Mutating a minibinder against the immunity protein Tai4

A surface that mixes greasy and charged side chains asks two things of a binder: to cover the hydrophobic groups, and to leave the nearby charges with a partner or with water. The site studied here, on the type VI secretion system amidase immunity protein Tai4 from Brucellaceae, was such a surface, made of helices and an acidic loop. All structures and binding outcomes described here were predicted by computer rather than measured.

Target sequence: MSRFMLTAVVPALFLSITPASADALDTSFKLALYPYAVLKRAAVTCDKPISEYIDYKTRVMEILGKIPDANLRAADRDLEEHYESEARYDLECTDVLLDLYQQTKSSNAERSLKSLNDAVNRKLRE

Starting binder, 65 residues: MRRRRRRREREARLLLLFRDFYDAFLEAYRESHGEDYDSPDLQAFREEFEEFKRRYRRFFRRYRF

A model of the two together, with the target as the first chain:
């Protein structure tokens, strides 16, 4: 009954105790976990380019790296752990997965990156 | 038979992943801009999710995990 791995994700984000920009950052990072899982699953299961999930993760890390002393190793671990938790089921390249992949590639990855970037920039202006 | 049931559960899991993304995005958006803030980006995202729900209407009305 690990209710929410959010608490495990947050040791570098003690800022989540304050509800203002720290909450927005935590929420935006949680959001960013989903496109990574989809892009990587599509690469593994549907032979989509591995560069797509690698480049996405690189952009996440570049955004987080704007924060002094950001715990990028914890962020990397959280991205991979979320992917692995979603990949534990039998994997087939279904039309559903391809549909999610296309929506992620065409729009949702950029939405999550924009949300994360906005949250980081807000935190830096405090 | 069990294989068919597992395939449907995996597909359901994927559909729930997008619903979870949608919910998380709305939460992040609200925390950044306030509960009543609306924008063309949010409107476009809602329309995309409504289209997704129509495409998988049978699942979203009857079958969830």
């Amino acid at each position: 009954m690990s209710r929410f791995m959010l608490t495990a994700v947050v040791p570098a984000l003690f800022l989540s105790i304050t509800p203002a920009s720290a909450d927005a950052l935590d929420t935006s990072f949680k959001l960013a976990l989903y496109p990574y899982a989809v892009l990587k699953r599509a690469a593994v299961t549907c032979d989509k380019p591995i560069s797509e999930y690698i480049d996405y993760k690189t952009r996440v890390m570049e955004i987080l790296g704007k924060i002094p002393d950001a715990n990028l190793r914890a962020a990397d671990r959280d991205l991979e752990e979320h992917y692995e938790s979603e990949a534990r089921y039998d994997l087939e390249c279904t039309d559903v997965l391809l549909d999610l992949y296309q929506q992620t590639k065409s729009s949702n990855a950029e939405r999550s990156l924009k949300s994360l970037n906005d949250a980081v920039n807000r935190k830096l202006r405090e | 038979m069990r294989r068919r049931r597992r395939r449907r559960e995996r597909e359901a899991r994927l559909l729930l992943l997008f619903r979870d993304f949608y919910d998380a995005f709305l939460e992040a958006y609200r925390e950044s801009h306030g509960e009543d803030y609306d924008s063309p980006d949010l409107q476009a995202f809602r329309e995309e999710f409504e289209e997704f729900k129509r495409r998988y209407r049978r699942f979203f009305r009857r079958y969830r995990f």

The binder met the target with two helices. Each step mutated the best design so far, called the parent, and was compared with it. Mutated residues always belong to the binder, and the partners they touch belong to the target.

Step 1. F18V and A44G shrank two side chains. F18, in the first helix, lay against the target's L100 and Q103, while A44, in the second, only grazed R111. The variant underperformed the parent in silico. It could not be placed reliably on the target, so its contacts were unknown. Valine may have covered too little of L100, or glycine may have loosened the second helix.

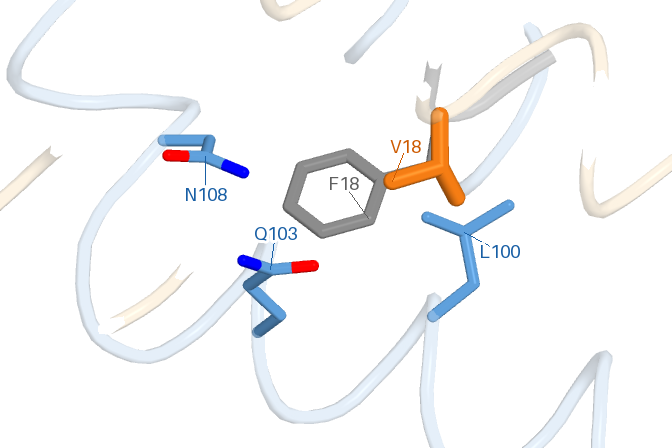
F18V near the target's L100, Q103 and N108, with the old side chain gray, the new one orange and target residues blue. Only one of the repeated predictions is pictured each time, with dashes for its possible hydrogen bonds; only those that persist from model to model count as bonds in the text.

Step 2. L14K put a charge in the first helix where leucine had nestled among the target's R41, V96, L97 and L100. In silico, this design underperformed. Lysine still touched V96 and L97 and formed a salt bridge with D90, but lost R41 and L100. An ion pair was probably poor payment for uncovering part of a hydrophobic patch.

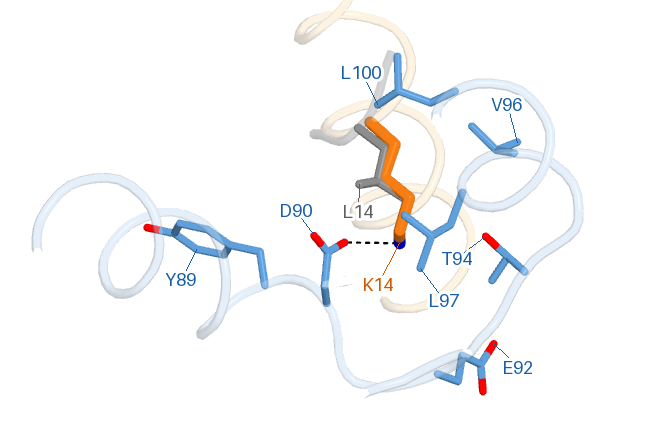
L14K with the target's D90, V96, L97 and L100.

Step 3. L17Y and F21N altered neighboring turns of the first helix. L17 rested on the target's Y34 and E86, and F21 on L31, Y34, P35 and N108. The pair underperformed by a wide margin in silico, and no trustworthy pose emerged. Replacing a well-surrounded ring with a small amide was a plausible cause, though tyrosine might also have crowded position 17.

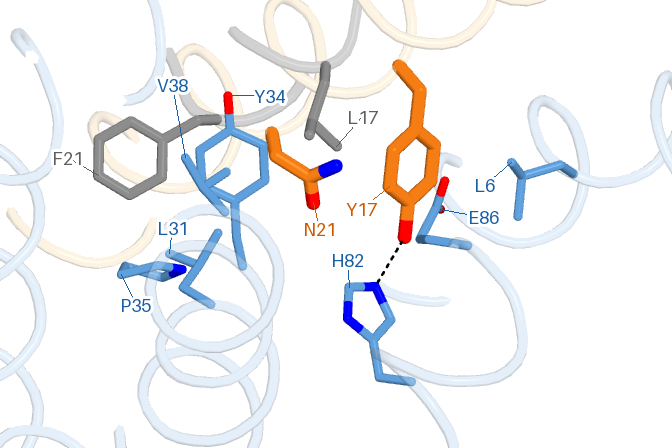
L17Y and F21N beside the target's L31, Y34, P35 and E86.

Step 4. R10Q removed a charge from the first helix, where arginine had touched Y89 and D90 in the target's loop and paired with E92. This mutation outperformed the parent in silico and was carried forward. Glutamine stayed against D90 and hydrogen bonded to the backbone of E92. The shorter, neutral side chain may have fitted the loop more closely, and the salt bridge may have been dispensable because the binder's R7 also paired with E92.

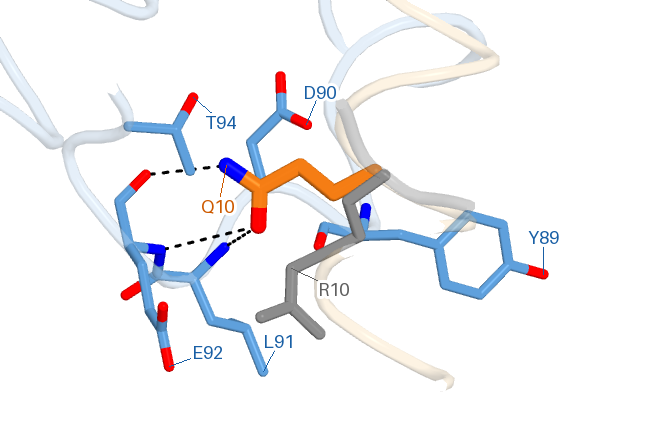
R10Q at the target loop containing Y89, D90 and E92.

Step 5. E11F and L17M came together in the first helix. E11 lay against the target's T94 and V96, and L17 against Y34 and E86. The variant roughly matched the parent in silico and was not kept. F11 retained only V96 and M17 only E86, while contacts appeared elsewhere, including the binder's F21 with the target's S112. Gains and losses may have cancelled.

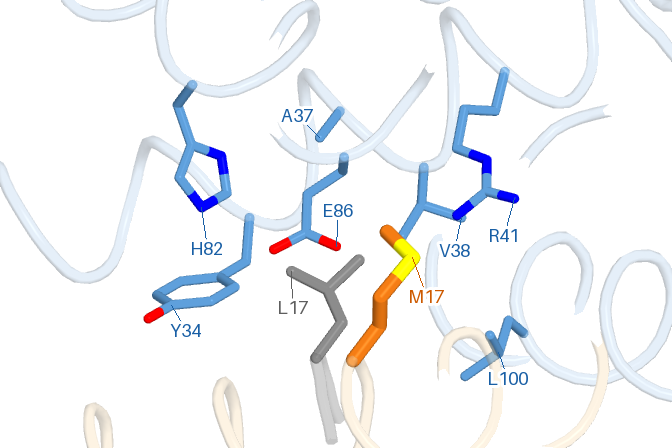
L17M near the target's Y34, V38 and E86.

Step 6. F18E and A44F replaced the ring lying on the target's L100 and Q103 and enlarged the alanine at the edge of R111. Together they underperformed in silico. E18 touched L100 but not Q103, F44 still only brushed R111, and the binder's Y56 left the target's V96. A carboxylate against leucine seemed the likelier fault, although neither mutation was tested alone.

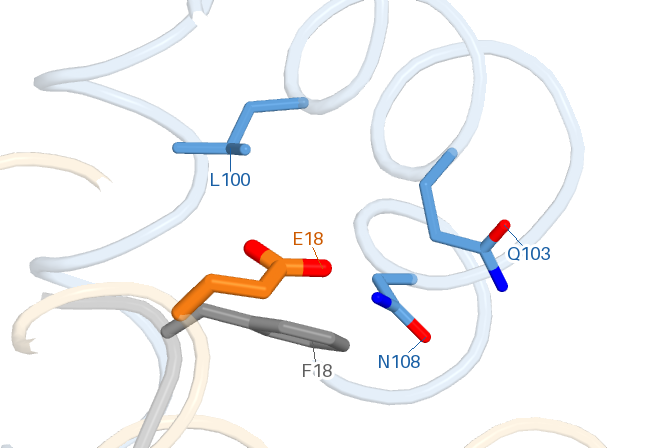
F18E with the target's L100, Q103 and N108.

Step 7. L14F enlarged the residue covering the target's V96, L97 and L100, and S32A trimmed a serine that only skimmed R122. In silico the result was about level with the parent, which stayed. F14 touched R41, L97 and L100 but gave up V96, and A32 remained peripheral. Set beside L14K, this suggested that hydrophobic character mattered more than exact shape at position 14.

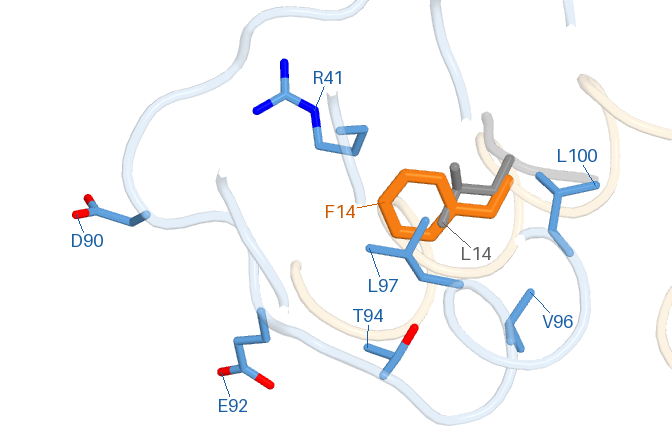
L14F among the target's R41, V96, L97 and L100.

Step 8. A24N changed a first-helix alanine resting on the target's L31, and D41L changed a second-helix aspartate paired with R111. The design heavily underperformed in silico. N24 made only glancing contact with T27, L31 and Y34, and L41 just reached K114. Hydrogen bonds gained elsewhere evidently did not compensate. The lost salt bridge, an amide facing greasy residues, or both could have been responsible.

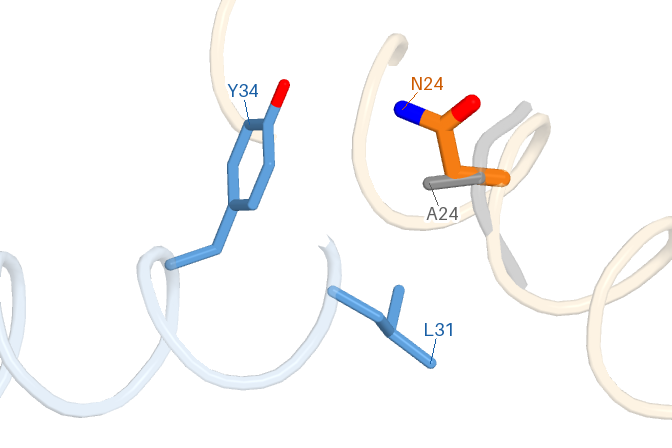
A24N facing the target's L31 and Y34.

Step 9. E48Y and Y56R both fell in the second helix. E48 formed a salt bridge with the target's R111, while Y56 lay on V96 and D99 and hydrogen bonded to the latter. Here the variant underperformed severely in silico, with no dependable binding pose. Removing anchors at two separate points may have left this helix poorly held, but their shares could not be separated.

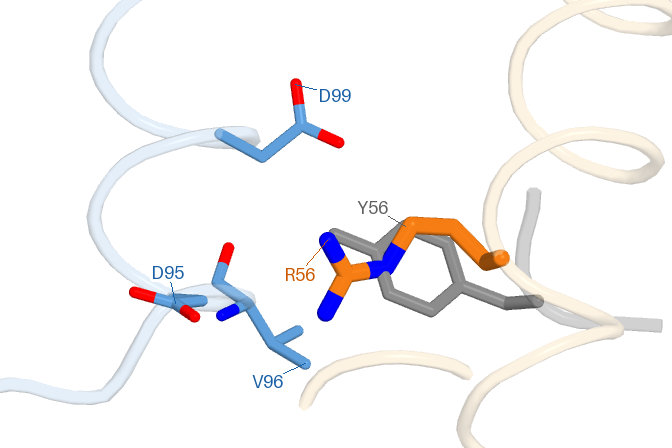
Y56R, laid onto the earlier design's pose, near the target's D95, V96 and D99.

Step 10. S32K lengthened the serine at the fringe of the target's R122. It underperformed in silico. The lysine found a salt bridge with D118 but also came close to the positive K114, and the binder's Q10 lost its hydrogen bond to the target loop. Repulsion may have offset the new pairing, since an added charge feels all its neighbors.

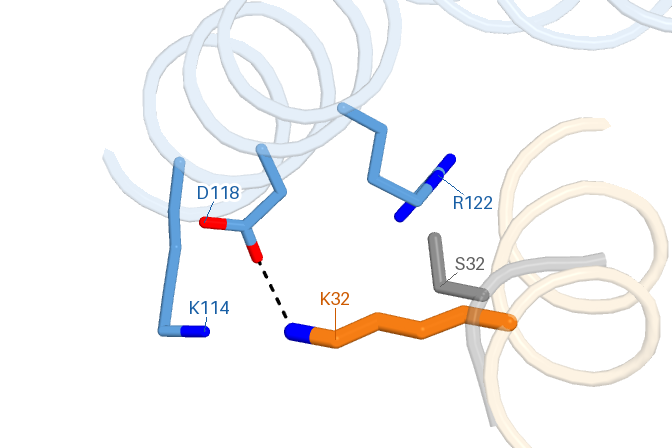
S32K amid the target's K114, D118 and R122.

Step 11. Q10L replaced the glutamine that touched the target's D90 and bonded to the E92 backbone. F21Y added a hydroxyl to the ring among L31, Y34, P35 and N108. The combination underperformed the parent in silico. L10 lay against Y89 and D90 without a hydrogen bond, while Y21 kept its neighbors and bonded to S112 and the N108 backbone. The lost loop bond, or the cost of taking a hydroxyl out of water, may have outweighed these additions.

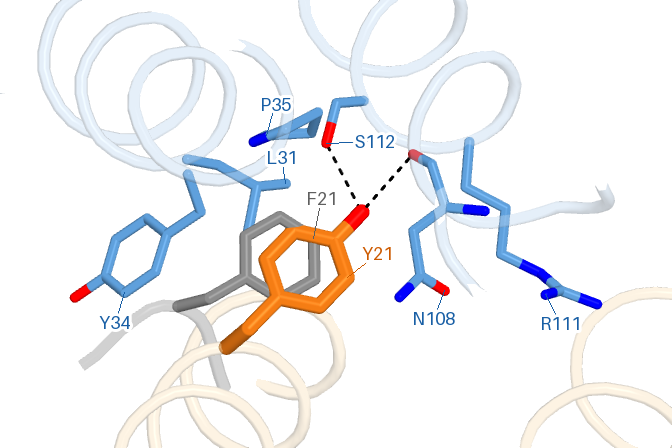
F21Y with the target's L31, Y34, P35, N108 and S112.

Step 12. R55F exchanged a second-helix arginine, which leaned on the target's D99 and formed a salt bridge with it, for an aromatic ring. In silico, the mutant underperformed. F55 hardly reached D99, which probably preferred a positive partner to a nonpolar one.

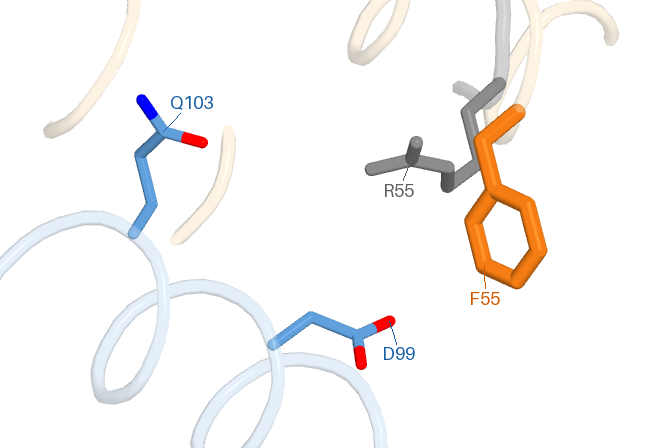
R55F near the target's D99 and Q103.

Step 13. E31Q and R55K were both conservative. E31 touched and hydrogen bonded to the target's T27, and R55 paired with D99. The variant neither outperformed nor underperformed appreciably in silico, and the parent was retained. Q31 kept T27 and added backbone-mediated bonds with A24 and R122, while K55 preserved the salt bridge. Either positive residue appeared able to serve D99.

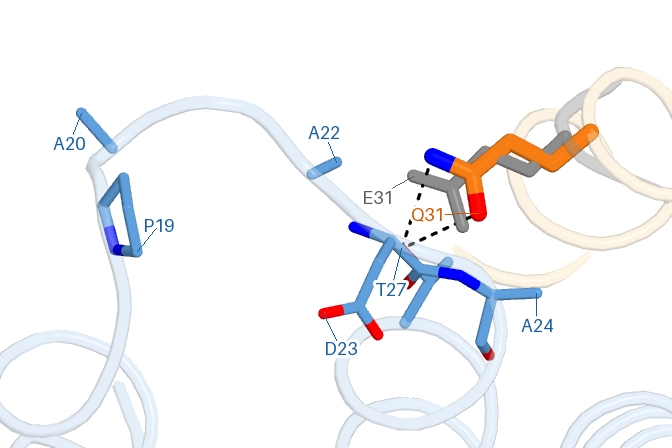
E31Q beside the target's D23, A24 and T27.

Step 14. R6F and F52Q changed residues that only brushed the target in the parent, R6 at E92 and F52 at D99 and Q103. The pair underperformed in silico. F6 made no lasting contact, whereas Q52 lay against Q103 and hydrogen bonded to it. These contacts did not explain the decline, though F52, which had touched L100 in the starting design, may have helped hold the binder's helices together.

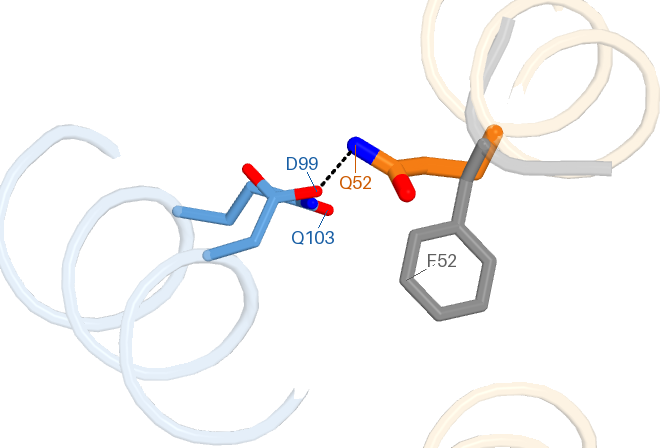
F52Q near the target's D99 and Q103.

Step 15. A44I enlarged the alanine bordering the target's R111, and R55K again replaced the arginine paired with D99. This design outperformed in silico and became the parent, with both mutations. I44 still only grazed R111, and K55 kept the salt bridge. The binder's F21 gained S112 and its E48 gained Q103, but both contacts had also appeared in steps 5 and 12, so the cause remained unclear.

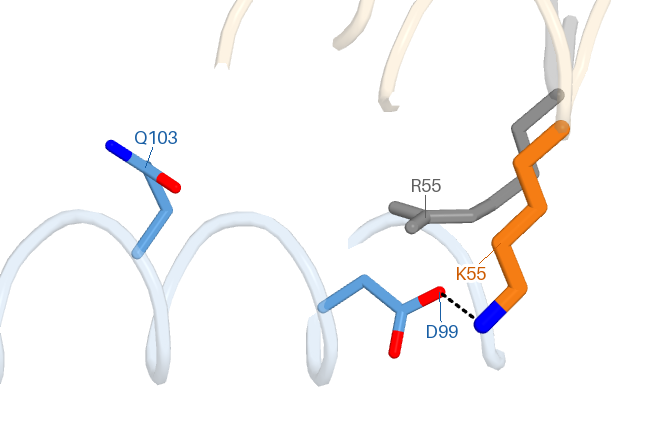
R55K with the target's D99 and Q103.

Step 16. F18Y added a hydroxyl to the ring on the target's L100 and Q103, and A24L extended an alanine that in this parent scarcely touched T27, L31 and Y34. The two outperformed the parent in silico and were both adopted. Y18 stayed on L100 and hydrogen bonded to Q103, while L24 settled against K30, L31 and Y34. The binder's F45 also reached N108. A polar tip on an intact ring and a better-filled hydrophobic gap could each have helped.

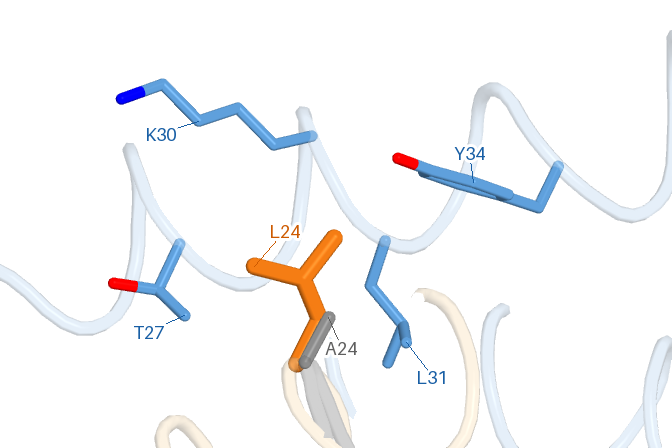
A24L against the target's T27, K30, L31 and Y34.

Step 17. S32A shortened the serine at the margin of the target's A24 and R122, and F45N replaced a second-helix ring lying on N108 and R111. In silico, they underperformed. The backbone of A32 bonded to R122, and N45 bonded to R111 but lost N108. The binder's F52 also left L100. Because S32A had been part of a neutral pair in step 7, losing the ring was the stronger suspect.

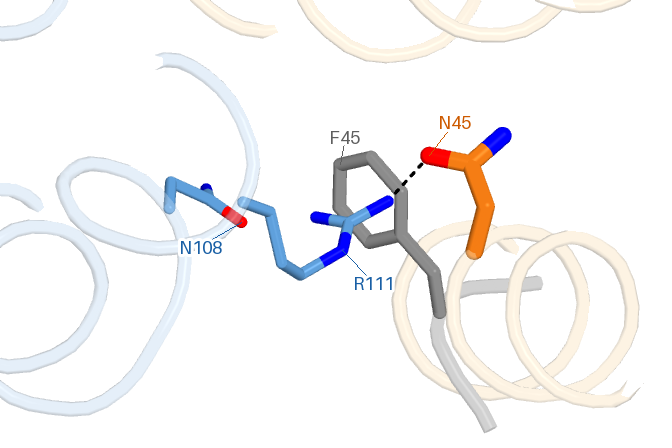
F45N beside the target's N108 and R111.

Step 18. Y18T changed only the tyrosine that covered the target's L100 and bonded to Q103. The mutant underperformed in silico. Threonine still touched L100, and the binder's Y22 took over the bond to Q103, but its A28, F45 and F52 each lost contact with a target residue. Consistent with steps 1 and 6, a large ring here seemed to help seat both helices.

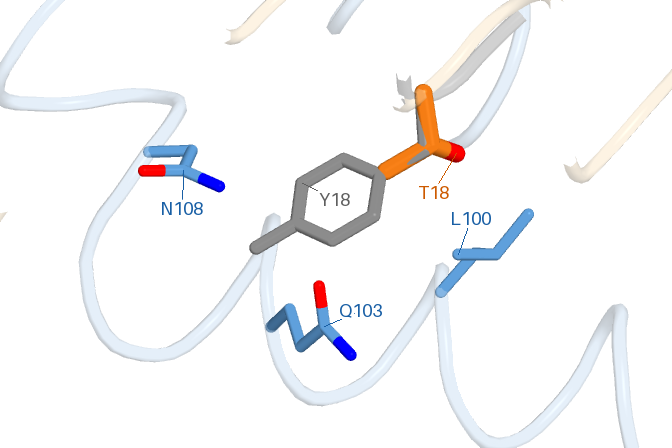
Y18T with the target's L100, Q103 and N108.

Step 19. R13L replaced a first-helix arginine that touched and hydrogen bonded to the target's Y89, and E48S shortened the glutamate paired with R111. The result underperformed sharply in silico. L13 stayed on Y89 without the bond, S48 merely skirted Q103, and the binder's F45 lost N108. As in steps 8 and 9, a large decline accompanied removal of an acidic partner of R111, though always alongside another mutation.

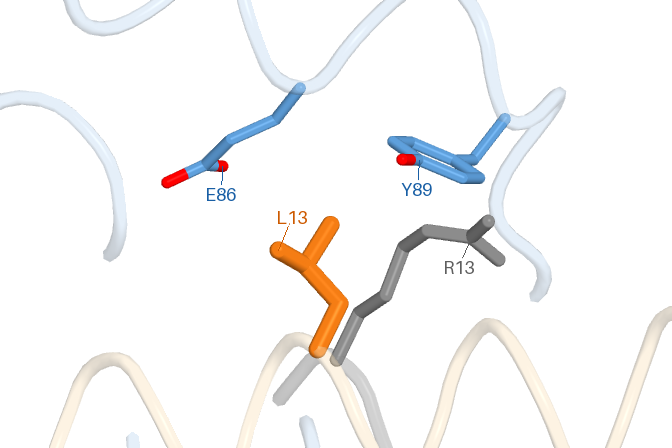
R13L near the target's E86 and Y89.

The best design was the one from step 16, carrying R10Q, F18Y, A24L, A44I and R55K. It far outperformed the starting binder in silico, and its interface was predicted with confidence.

Final binder: MRRRRRRREQEARLLLLYRDFYDLFLEAYRESHGEDYDSPDLQIFREEFEEFKRKYRRFFRRYRF

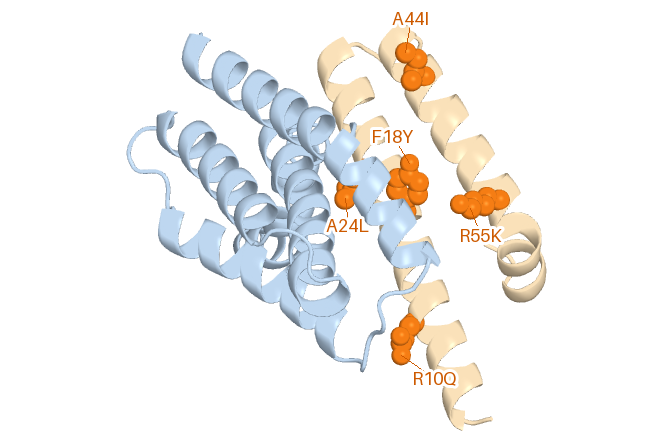
The final complex, with the target pale blue, the binder pale orange and side chains that differ from the start as orange spheres.

The predictions favored a hydrophobic stripe along the binder's first helix: a nonpolar residue at 14 over the target's V96, L97 and L100, an aromatic ring at 18 on L100, phenylalanine at 21 among L31, Y34 and P35, and leucine at 24 against L31 and Y34. In the second helix, rings at 45, 52 and 56 extended this cover.

Around the stripe, they favored matched polar partners: glutamine at 10 for the backbone of the target's loop, arginine at 13 for Y89, lysine or arginine at 55 for D99, and acidic residues, notably E48, for R111. Support for positions 13, 21, 24, 45, 48, 52 and 56 came only from paired mutations and was less certain.

The predictions disfavored putting charges into the hydrophobic patch, shrinking the interface rings, placing lysine near the target's K114, and leaving D99 or R111 without their charged partners. A new hydrogen bond or salt bridge was no assurance of better predicted binding, especially when it came at the cost of hydrophobic cover.